A phenylalanine flanked by two glutamates is the most distinctive residue of this site, an aromatic ring in the middle of a very acidic helical stretch. The target is a bacterial ferredoxin, and the binder is an antibody Fv. Every structure and binding outcome here comes from computer prediction, with no experiment behind it.

Target sequence: MPTIIFHSPDGSSHKVDARVGASAMETAVKVGVPGIVAECGGALSCATCHVFVDSAWIAATGIADEFEDEMLDDAETPRTPTSRLSCQIRVTDDLDGLELTIAPEQ

Starting Fv: VH: EVQLVESGGGLVQPGGSLRLSCAASGFKLRHYIIHWVRKAPGKGLEWVARIAIRRQRTRYADSVKGRFTISADTSKNTAYLQMNSLRAEDTAVYYCSRPMFFDGRYLEYWGQGTLVTVSS VL: DIQMTQSPSSLSASVGDRVTITCRASQDINLWLAWYQEKPGKAPKLLIYSASTLQSGVPSRFSGSRSGTDFTLTISSLQPEDFATYYCQQGGGLSMTFGQGTKVEIK

Here is the predicted structure of the unmutated complex.
Amino acid sequence: MPTIIFHSPDGSSHKVDARVGASAMETAVKVGVPGIVAECGGALSCATCHVFVDSAWIAATGIADEFEDEMLDDAETPRTPTSRLSCQIRVTDDLDGLELTIAPEQ
Amino acid sequence: EVQLVESGGGLVQPGGSLRLSCAASGFKLRHYIIHWVRKAPGKGLEWVARIAIRRQRTRYADSVKGRFTISADTSKNTAYLQMNSLRAEDTAVYYCSRPMFFDGRYLEYWGQGTLVTVSS
Amino acid sequence: DIQMTQSPSSLSASVGDRVTITCRASQDINLWLAWYQEKPGKAPKLLIYSASTLQSGVPSRFSGSRSGTDFTLTISSLQPEDFATYYCQQGGGLSMTFGQGTKVEIK
Repeated sequence: MPTIIFHSPDGSSHKVDARVGASAMETAVKVGVPGIVAECGGALSCATCHVFVDSAWIAATGIADEFEDEMLDDAETPRTPTSRLSCQIRVTDDLDGLELTIAPEQ
Repeated sequence: EVQLVESGGGLVQPGGSLRLSCAASGFKLRHYIIHWVRKAPGKGLEWVARIAIRRQRTRYADSVKGRFTISADTSKNTAYLQMNSLRAEDTAVYYCSRPMFFDGRYLEYWGQGTLVTVSS
Repeated sequence: DIQMTQSPSSLSASVGDRVTITCRASQDINLWLAWYQEKPGKAPKLLIYSASTLQSGVPSRFSGSRSGTDFTLTISSLQPEDFATYYCQQGGGLSMTFGQGTKVEIK
């Protein structure tokens, strides 16, 4: 199973097993990554769960498409070039070890 | 239990206006995208508009741009579709829908719909 | 706008038949496709999302697949409750679009 590493705003890190085909958001919710609910606006909506992709993983995760790009413009923490919505990152075997940082404000 | 209830449909003459309401319960509207989808008699489903509620960013189908306005009042947990300059081809059952919580593209919850009839 | 060409527009089938419905996107939409079931007097029901992922509570006789811009909904053994109209929907663009629908009728 691929693993994903979630870095929370408090500096903690959580390494979790992911199912291929699940989103990064779905993975974090299933495991109960501390702070993910509060960090993602309390409702865990795709429109609210902003993460930063570690620089080593940008090429493998790709860039936001038009739908996601529009939603990222609404993020409470201003977007950067590494910004994605965690619901839009689909886990594949190529993403084993993926590192994501949860944006401090959602 | 997530619920969406549409209201405000009715009979209106061409060129007239209606405002549809979508009352949401079981979730906080401000954290979601709300879509409107319509089904005209004898025709298929047609997406009409969406709003990402938090900052009220909107998108419209070309067929309704400039005539329809989607909005929301988070204090009432209600989304709206203001329909102006109505035409006969706008006759349809109008649904509001909330997407899956983990993907705003796919419409998981639907209201029962409200009928809008545009006729002289 | 991305156009979805759905076929056939209708079909007649018997209980137990294998039913196949197709949608073609006018451009690449990655996996961003859903299938819905609509019955008279009821709101549409999400069956499949991301081209092939079954929604919770949907029977396993429903499946979806993708080959390039061609997408297929399959019902492996049609049941009486499956007589309905089916729609594909793309979510790859800024605007959503639906296929024209496929009415599955009892033979």

Binder residues are marked HC (heavy chain) or LC (light chain), and all others belong to the target. Numbering runs sequentially along each chain and follows no antibody scheme. Each mutant is compared with the working design, the best so far, which at first is the starting Fv.

The first mutant has glycine in place of HC Ala52 and alanine in place of HC Arg105, and predicted affinity decreases. The alanine rested against Met71, while the arginine formed a salt bridge with Asp65, lay against Phe67 and hydrogen bonded to Gln88. The mutant cannot be placed reliably on the target. Losing so versatile an arginine looks costly, but either substitution could be responsible.

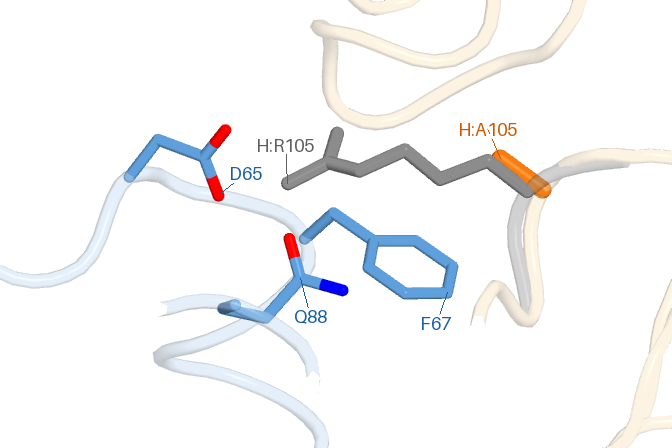
Alanine in place of HC Arg105, laid onto the earlier pose near Asp65, Phe67 and Gln88, with the old side chain gray, the new one orange and target residues blue. Dashes in these pictures mark polar contacts in a single prediction; the text follows the consensus of the predictions, so the two can differ.

Alanine in place of HC Arg50 is predicted to be deleterious and leaves the binding mode uncertain. This CDR-H2 arginine leans on Phe67 and pairs with Glu70. A long side chain with a positive tip suits an aromatic ring set among acids, and a methyl group presumably replaces neither contact.

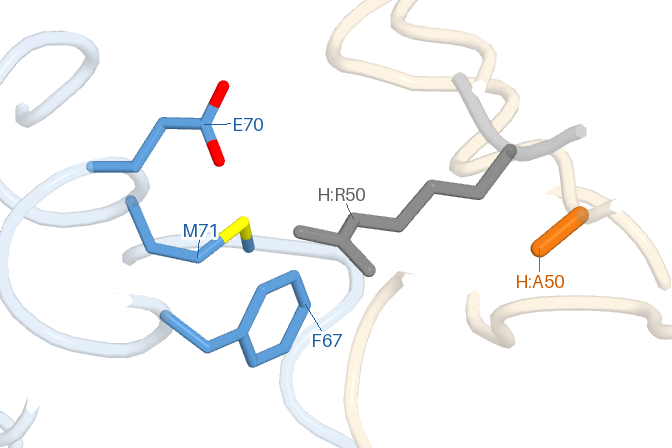
Alanine in place of HC Arg50, with the target's Phe67, Glu70 and Met71.

With serine in place of HC Ile33 and glutamate in place of LC Leu94, predicted affinity falls, and no dependable complex emerges. The isoleucine covered Ala47, Phe67 and Met71, and the leucine touched Glu66. Serine offers that hydrophobic patch little, and glutamate would put like charges together, but the two effects cannot be separated.

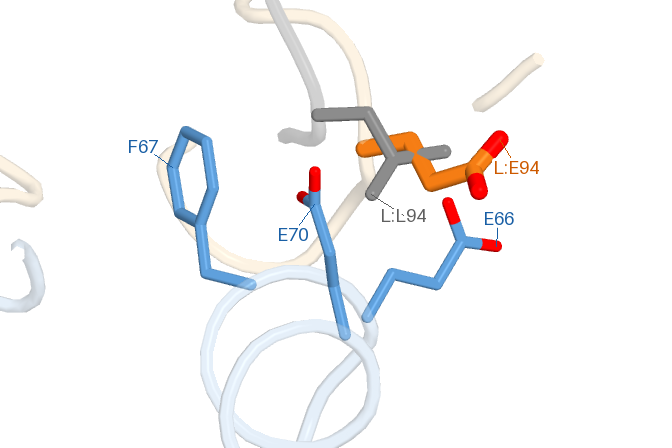
Glutamate in place of LC Leu94, with the target's Glu66, Phe67 and Glu70.

Aspartate in place of HC Gly104, in CDR-H3, is predicted to be deleterious. The glycine only grazes Cys46 and Phe67, and the mutant's placement is unresolved. A carboxylate would probably struggle to stay hydrated between such nonpolar neighbours.

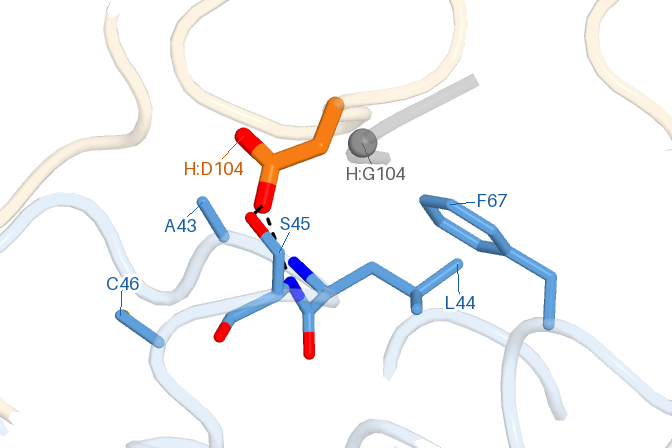
Aspartate in place of HC Gly104, with the target's Ala43, Leu44, Ser45, Cys46 and Phe67.

Lysine in place of HC Arg55 increases predicted affinity. Like the arginine, it lies against Asp74 and forms a salt bridge with Glu76, but the hydrogen bond to the Asp74 backbone is gone. These contacts do not explain the gain. The lysine joins the working design, whose modelled contacts now differ elsewhere too, notably in CDR-H3.

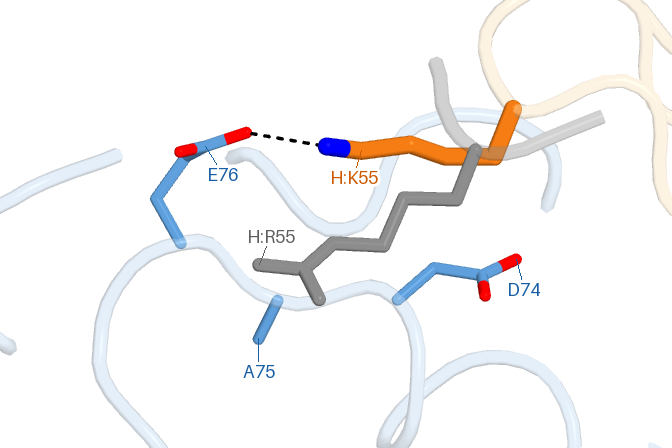
Lysine in place of HC Arg55, with the target's Asp74, Ala75 and Glu76.

Arginine in place of HC Gly104 brings a large decrease in predicted affinity, with no trustworthy pose. In the working design, this glycine makes a main-chain hydrogen bond with the Gly42 backbone. Since both charges have now fared badly here, the likely trouble is fitting a charged side chain so close to the target.

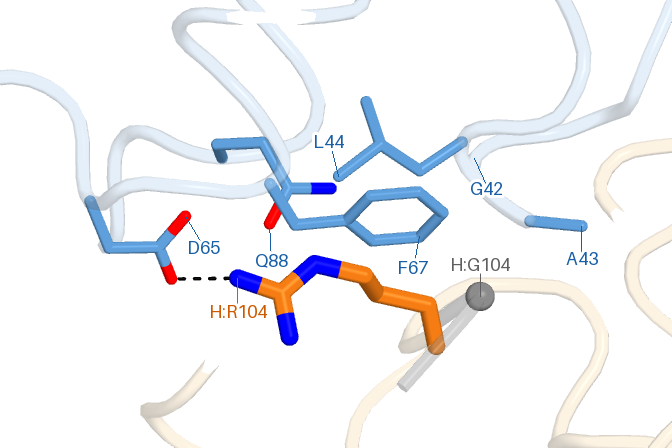
Arginine in place of HC Gly104, with the target's Gly42, Ala43, Leu44, Asp65, Phe67 and Gln88.

Serine in place of HC Arg54 is predicted to be strongly deleterious. The arginine forms salt bridges with Glu39 and Glu76, rests on Cys46 and hydrogen bonds to its backbone. The mutant has no settled position on the target, plausibly because serine has neither the charge nor the reach to tie these residues together.

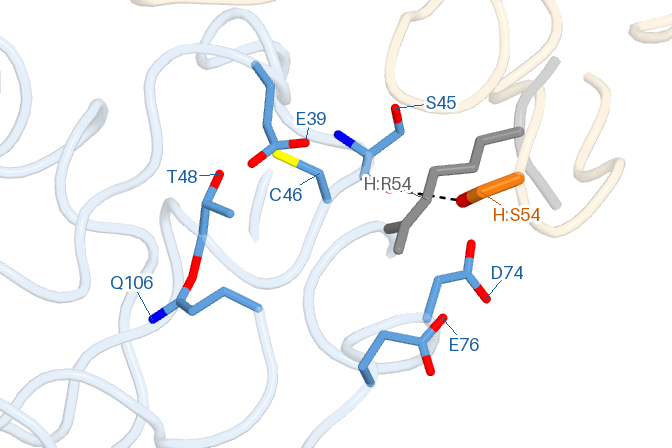
Serine in place of HC Arg54, with target residues including Glu39, Cys46 and Glu76.

Proline in place of HC Gly104 is predicted to be neutral. Proline has no backbone NH to donate, and the bond to Gly42 gives way to ring contacts with Cys46, Phe67 and Met71. HC Phe101 gains Met25 and Val29, and HC Arg54 settles against Glu76. Meanwhile HC Arg30 and HC His31 lose Glu39, and HC Tyr32 loses its backbone bond to Ser45. The gains and losses appear to cancel, and the working design keeps glycine.

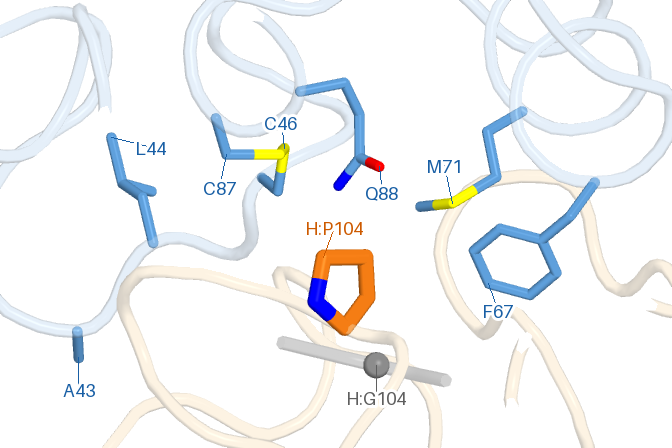
Proline in place of HC Gly104, with target residues including Cys46, Phe67 and Met71.

Predicted affinity decreases with threonine in place of HC Arg54, and the pose is again in doubt. Like serine, threonine is short and uncharged, so it cannot reproduce the salt bridges to Glu39 and Glu76. Together the two results suggest that a hydroxyl is no substitute for a long cation here.

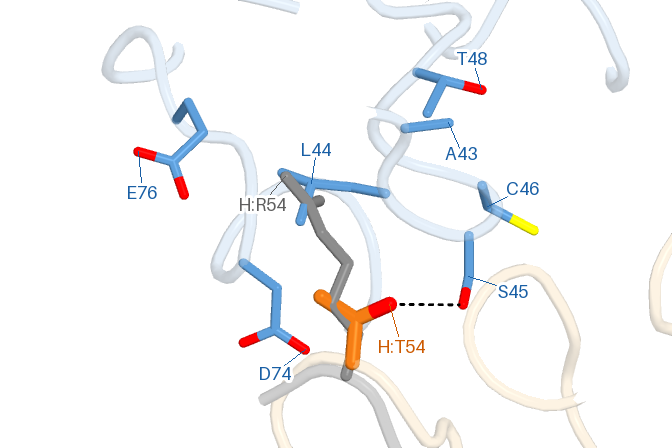
Threonine in place of HC Arg54, with target residues including Cys46, Asp74 and Glu76.

Histidine in place of HC Tyr32, together with serine in place of HC Asp103, is predicted to be strongly deleterious. The tyrosine touched Ala43 and made a backbone hydrogen bond to Ser45, while the aspartate paired with Arg90. Serine cannot keep that ion pair, but with both changed and no reliable model, the loss cannot be assigned to either.

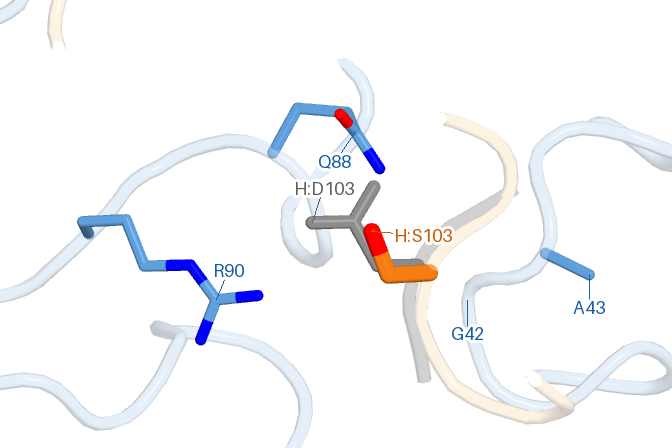
Serine in place of HC Asp103, with the target's Gly42, Ala43, Gln88 and Arg90.

The next mutant combines glycine in place of HC Ala52 with aspartate in place of HC Phe101, and predicted affinity drops. Glycine gives up Met71 and only brushes Asp74. The phenylalanine lay over Cys40 and Gly41 and made backbone hydrogen bonds with Gly42 and Ala43, whereas aspartate keeps only the bond to Ala43. New contacts appear, including HC Phe102 with Met25 and HC Ile33 with Met71, but others go, including the salt bridge from HC Lys55 to Glu76. Both substitutions remove nonpolar surface, and either may account for the result.

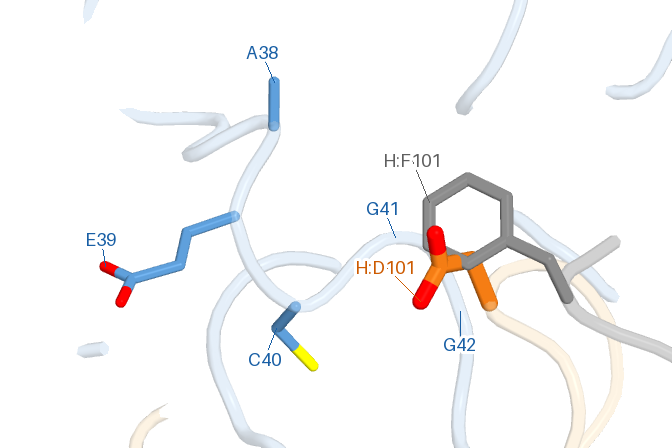
Aspartate in place of HC Phe101, with the target's Ala38, Glu39, Cys40, Gly41 and Gly42.

Threonine in place of HC Pro99 sharply decreases predicted affinity and leaves no convincing complex. The proline makes only glancing contact with Ala43, too little to explain this. Its rigid ring may instead hold the base of CDR-H3 in shape.

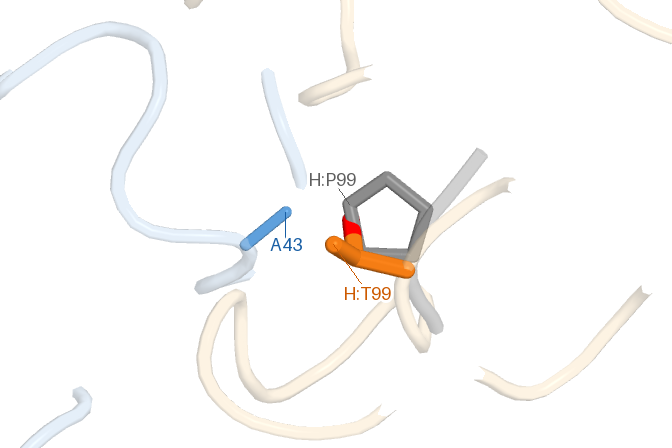
Threonine in place of HC Pro99, with the target's Ala43.

Isoleucine in place of HC Arg57, with proline in place of HC Gly104, is predicted to be beneficial. The arginine touched Glu70 and formed a salt bridge with Asp74. Isoleucine instead lies along Glu70, Asp73 and Asp74, a reminder that acidic residues also have carbon atoms to nestle against. Proline exchanges the Gly42 bond for contact with Cys46 and Phe67.

The pose shifts. HC Arg30 switches from Glu39 to Glu76, HC His31 leaves Glu39, HC Ile33 gains Met71, and HC Tyr32 touches Ser45 without its former hydrogen bond. Since proline alone was neutral, the isoleucine seems to make the difference, though it may need the proline to do so. Both enter the working design.

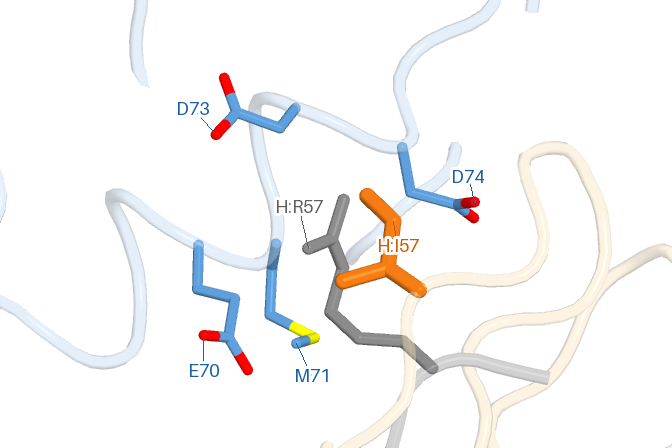
Isoleucine in place of HC Arg57, with the target's Glu70, Met71, Asp73 and Asp74.

Tryptophan in place of HC Ile33 causes a steep fall in predicted affinity, and the Fv can no longer be positioned with confidence. The isoleucine sits against Met71. Tryptophan is also hydrophobic, so its much larger, rigid ring system is the probable obstacle.

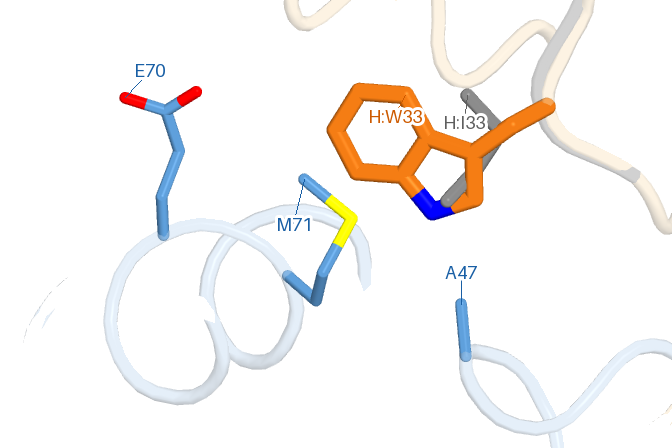
Tryptophan in place of HC Ile33, laid onto the earlier pose near the target's Ala47, Glu70 and Met71.

Serine in place of HC Asp103, this time alone, is predicted to be strongly deleterious. The aspartate hydrogen bonds to Gln88 and forms a salt bridge with Arg90, and without it the pose is undetermined. Even on an acidic target, this local positive charge appears to need a carboxylate partner.

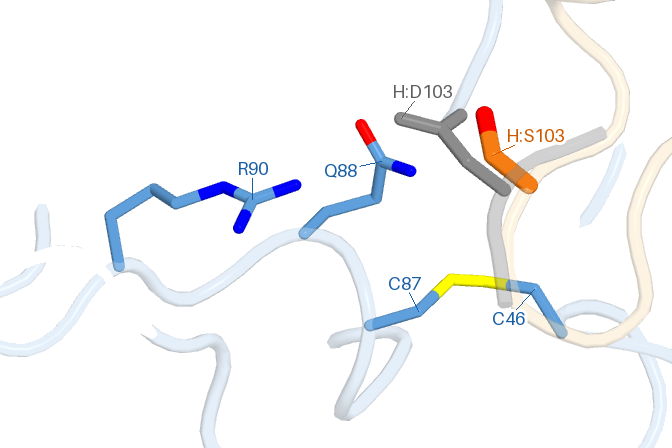
Serine in place of HC Asp103, laid onto the earlier pose near the target's Cys46, Cys87, Gln88 and Arg90.

Predicted affinity decreases greatly with tyrosine in place of HC Ala52. The alanine's methyl group now rests against Asp74, and the mutant yields no credible arrangement. There is probably no room for a ring where CDR-H2 approaches the target this closely.

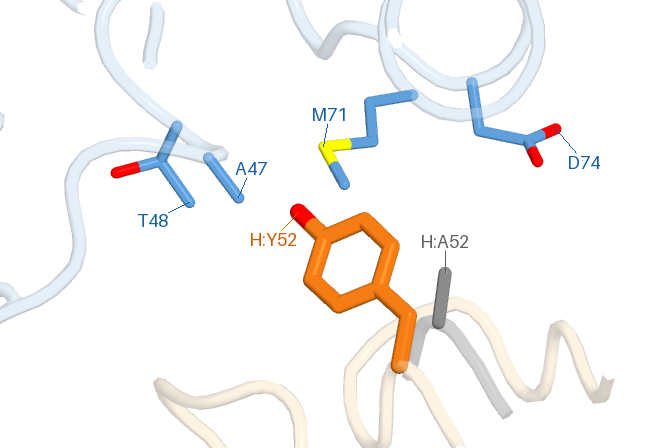
Tyrosine in place of HC Ala52, with the target's Ala47, Thr48, Met71 and Asp74.

Asparagine in place of HC Tyr32 is predicted to be beneficial. Where the tyrosine simply touched Ser45, asparagine hydrogen bonds to the backbone of Ala43. HC Arg50 also gains Met71, and HC Phe101 gains Cys40. A small amide suits exposed loop backbone and may let the surrounding residues sit closer. The working design takes this substitution.

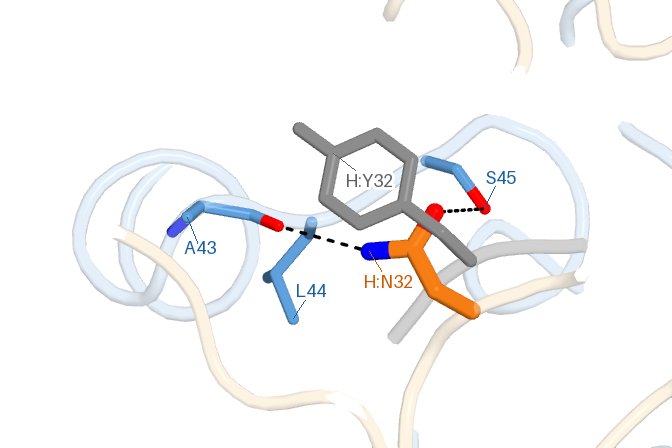
Asparagine in place of HC Tyr32, with the target's Ala43, Leu44 and Ser45.

That mutant is the best design overall, with a confidently modelled interface and predicted affinity far above that of the starting Fv. It carries HC Asn32, HC Lys55, HC Ile57 and HC Pro104 on an unchanged light chain.

Final Fv: VH: EVQLVESGGGLVQPGGSLRLSCAASGFKLRHNIIHWVRKAPGKGLEWVARIAIRKQITRYADSVKGRFTISADTSKNTAYLQMNSLRAEDTAVYYCSRPMFFDPRYLEYWGQGTLVTVSS VL: DIQMTQSPSSLSASVGDRVTITCRASQDINLWLAWYQEKPGKAPKLLIYSASTLQSGVPSRFSGSRSGTDFTLTISSLQPEDFATYYCQQGGGLSMTFGQGTKVEIK

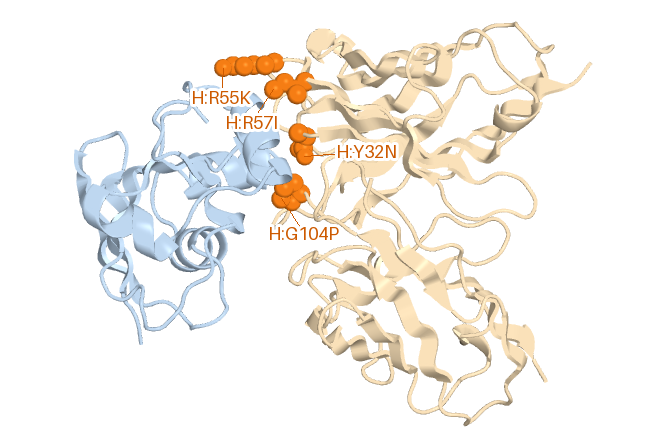
The final complex, with the target pale blue, the binder pale orange and side chains that differ from the start as orange spheres.

The predictions favor a binder that matches this target's charges locally. Long cations face the acids: HC Arg50 at Glu70, HC Arg54 near Glu76 and, with less direct evidence, HC Arg105 at Asp65. HC Asp103 supplies the opposite charge for Arg90. Not every acid needs a salt bridge, since isoleucine serves at HC 57 alongside proline at HC 104, and the lysine preferred at HC 55 ends up bonding to the target's backbone.

For the nonpolar parts, the predictions favor closely fitted side chains: HC Ile33 on Met71, HC Pro104 on Cys46 and Phe67, and a small HC Ala52 against Asp74. HC Phe101 and HC Phe102 cover Met25 and Val29 in the final model, though neither was tested alone. The loop around Ala43 suits a small hydrogen bonding residue at HC 32, and HC Pro99 is best kept. The things to avoid are large rings at HC 33 and HC 52, either charge at HC 104, and short neutral side chains at HC 50, HC 54 and HC 103.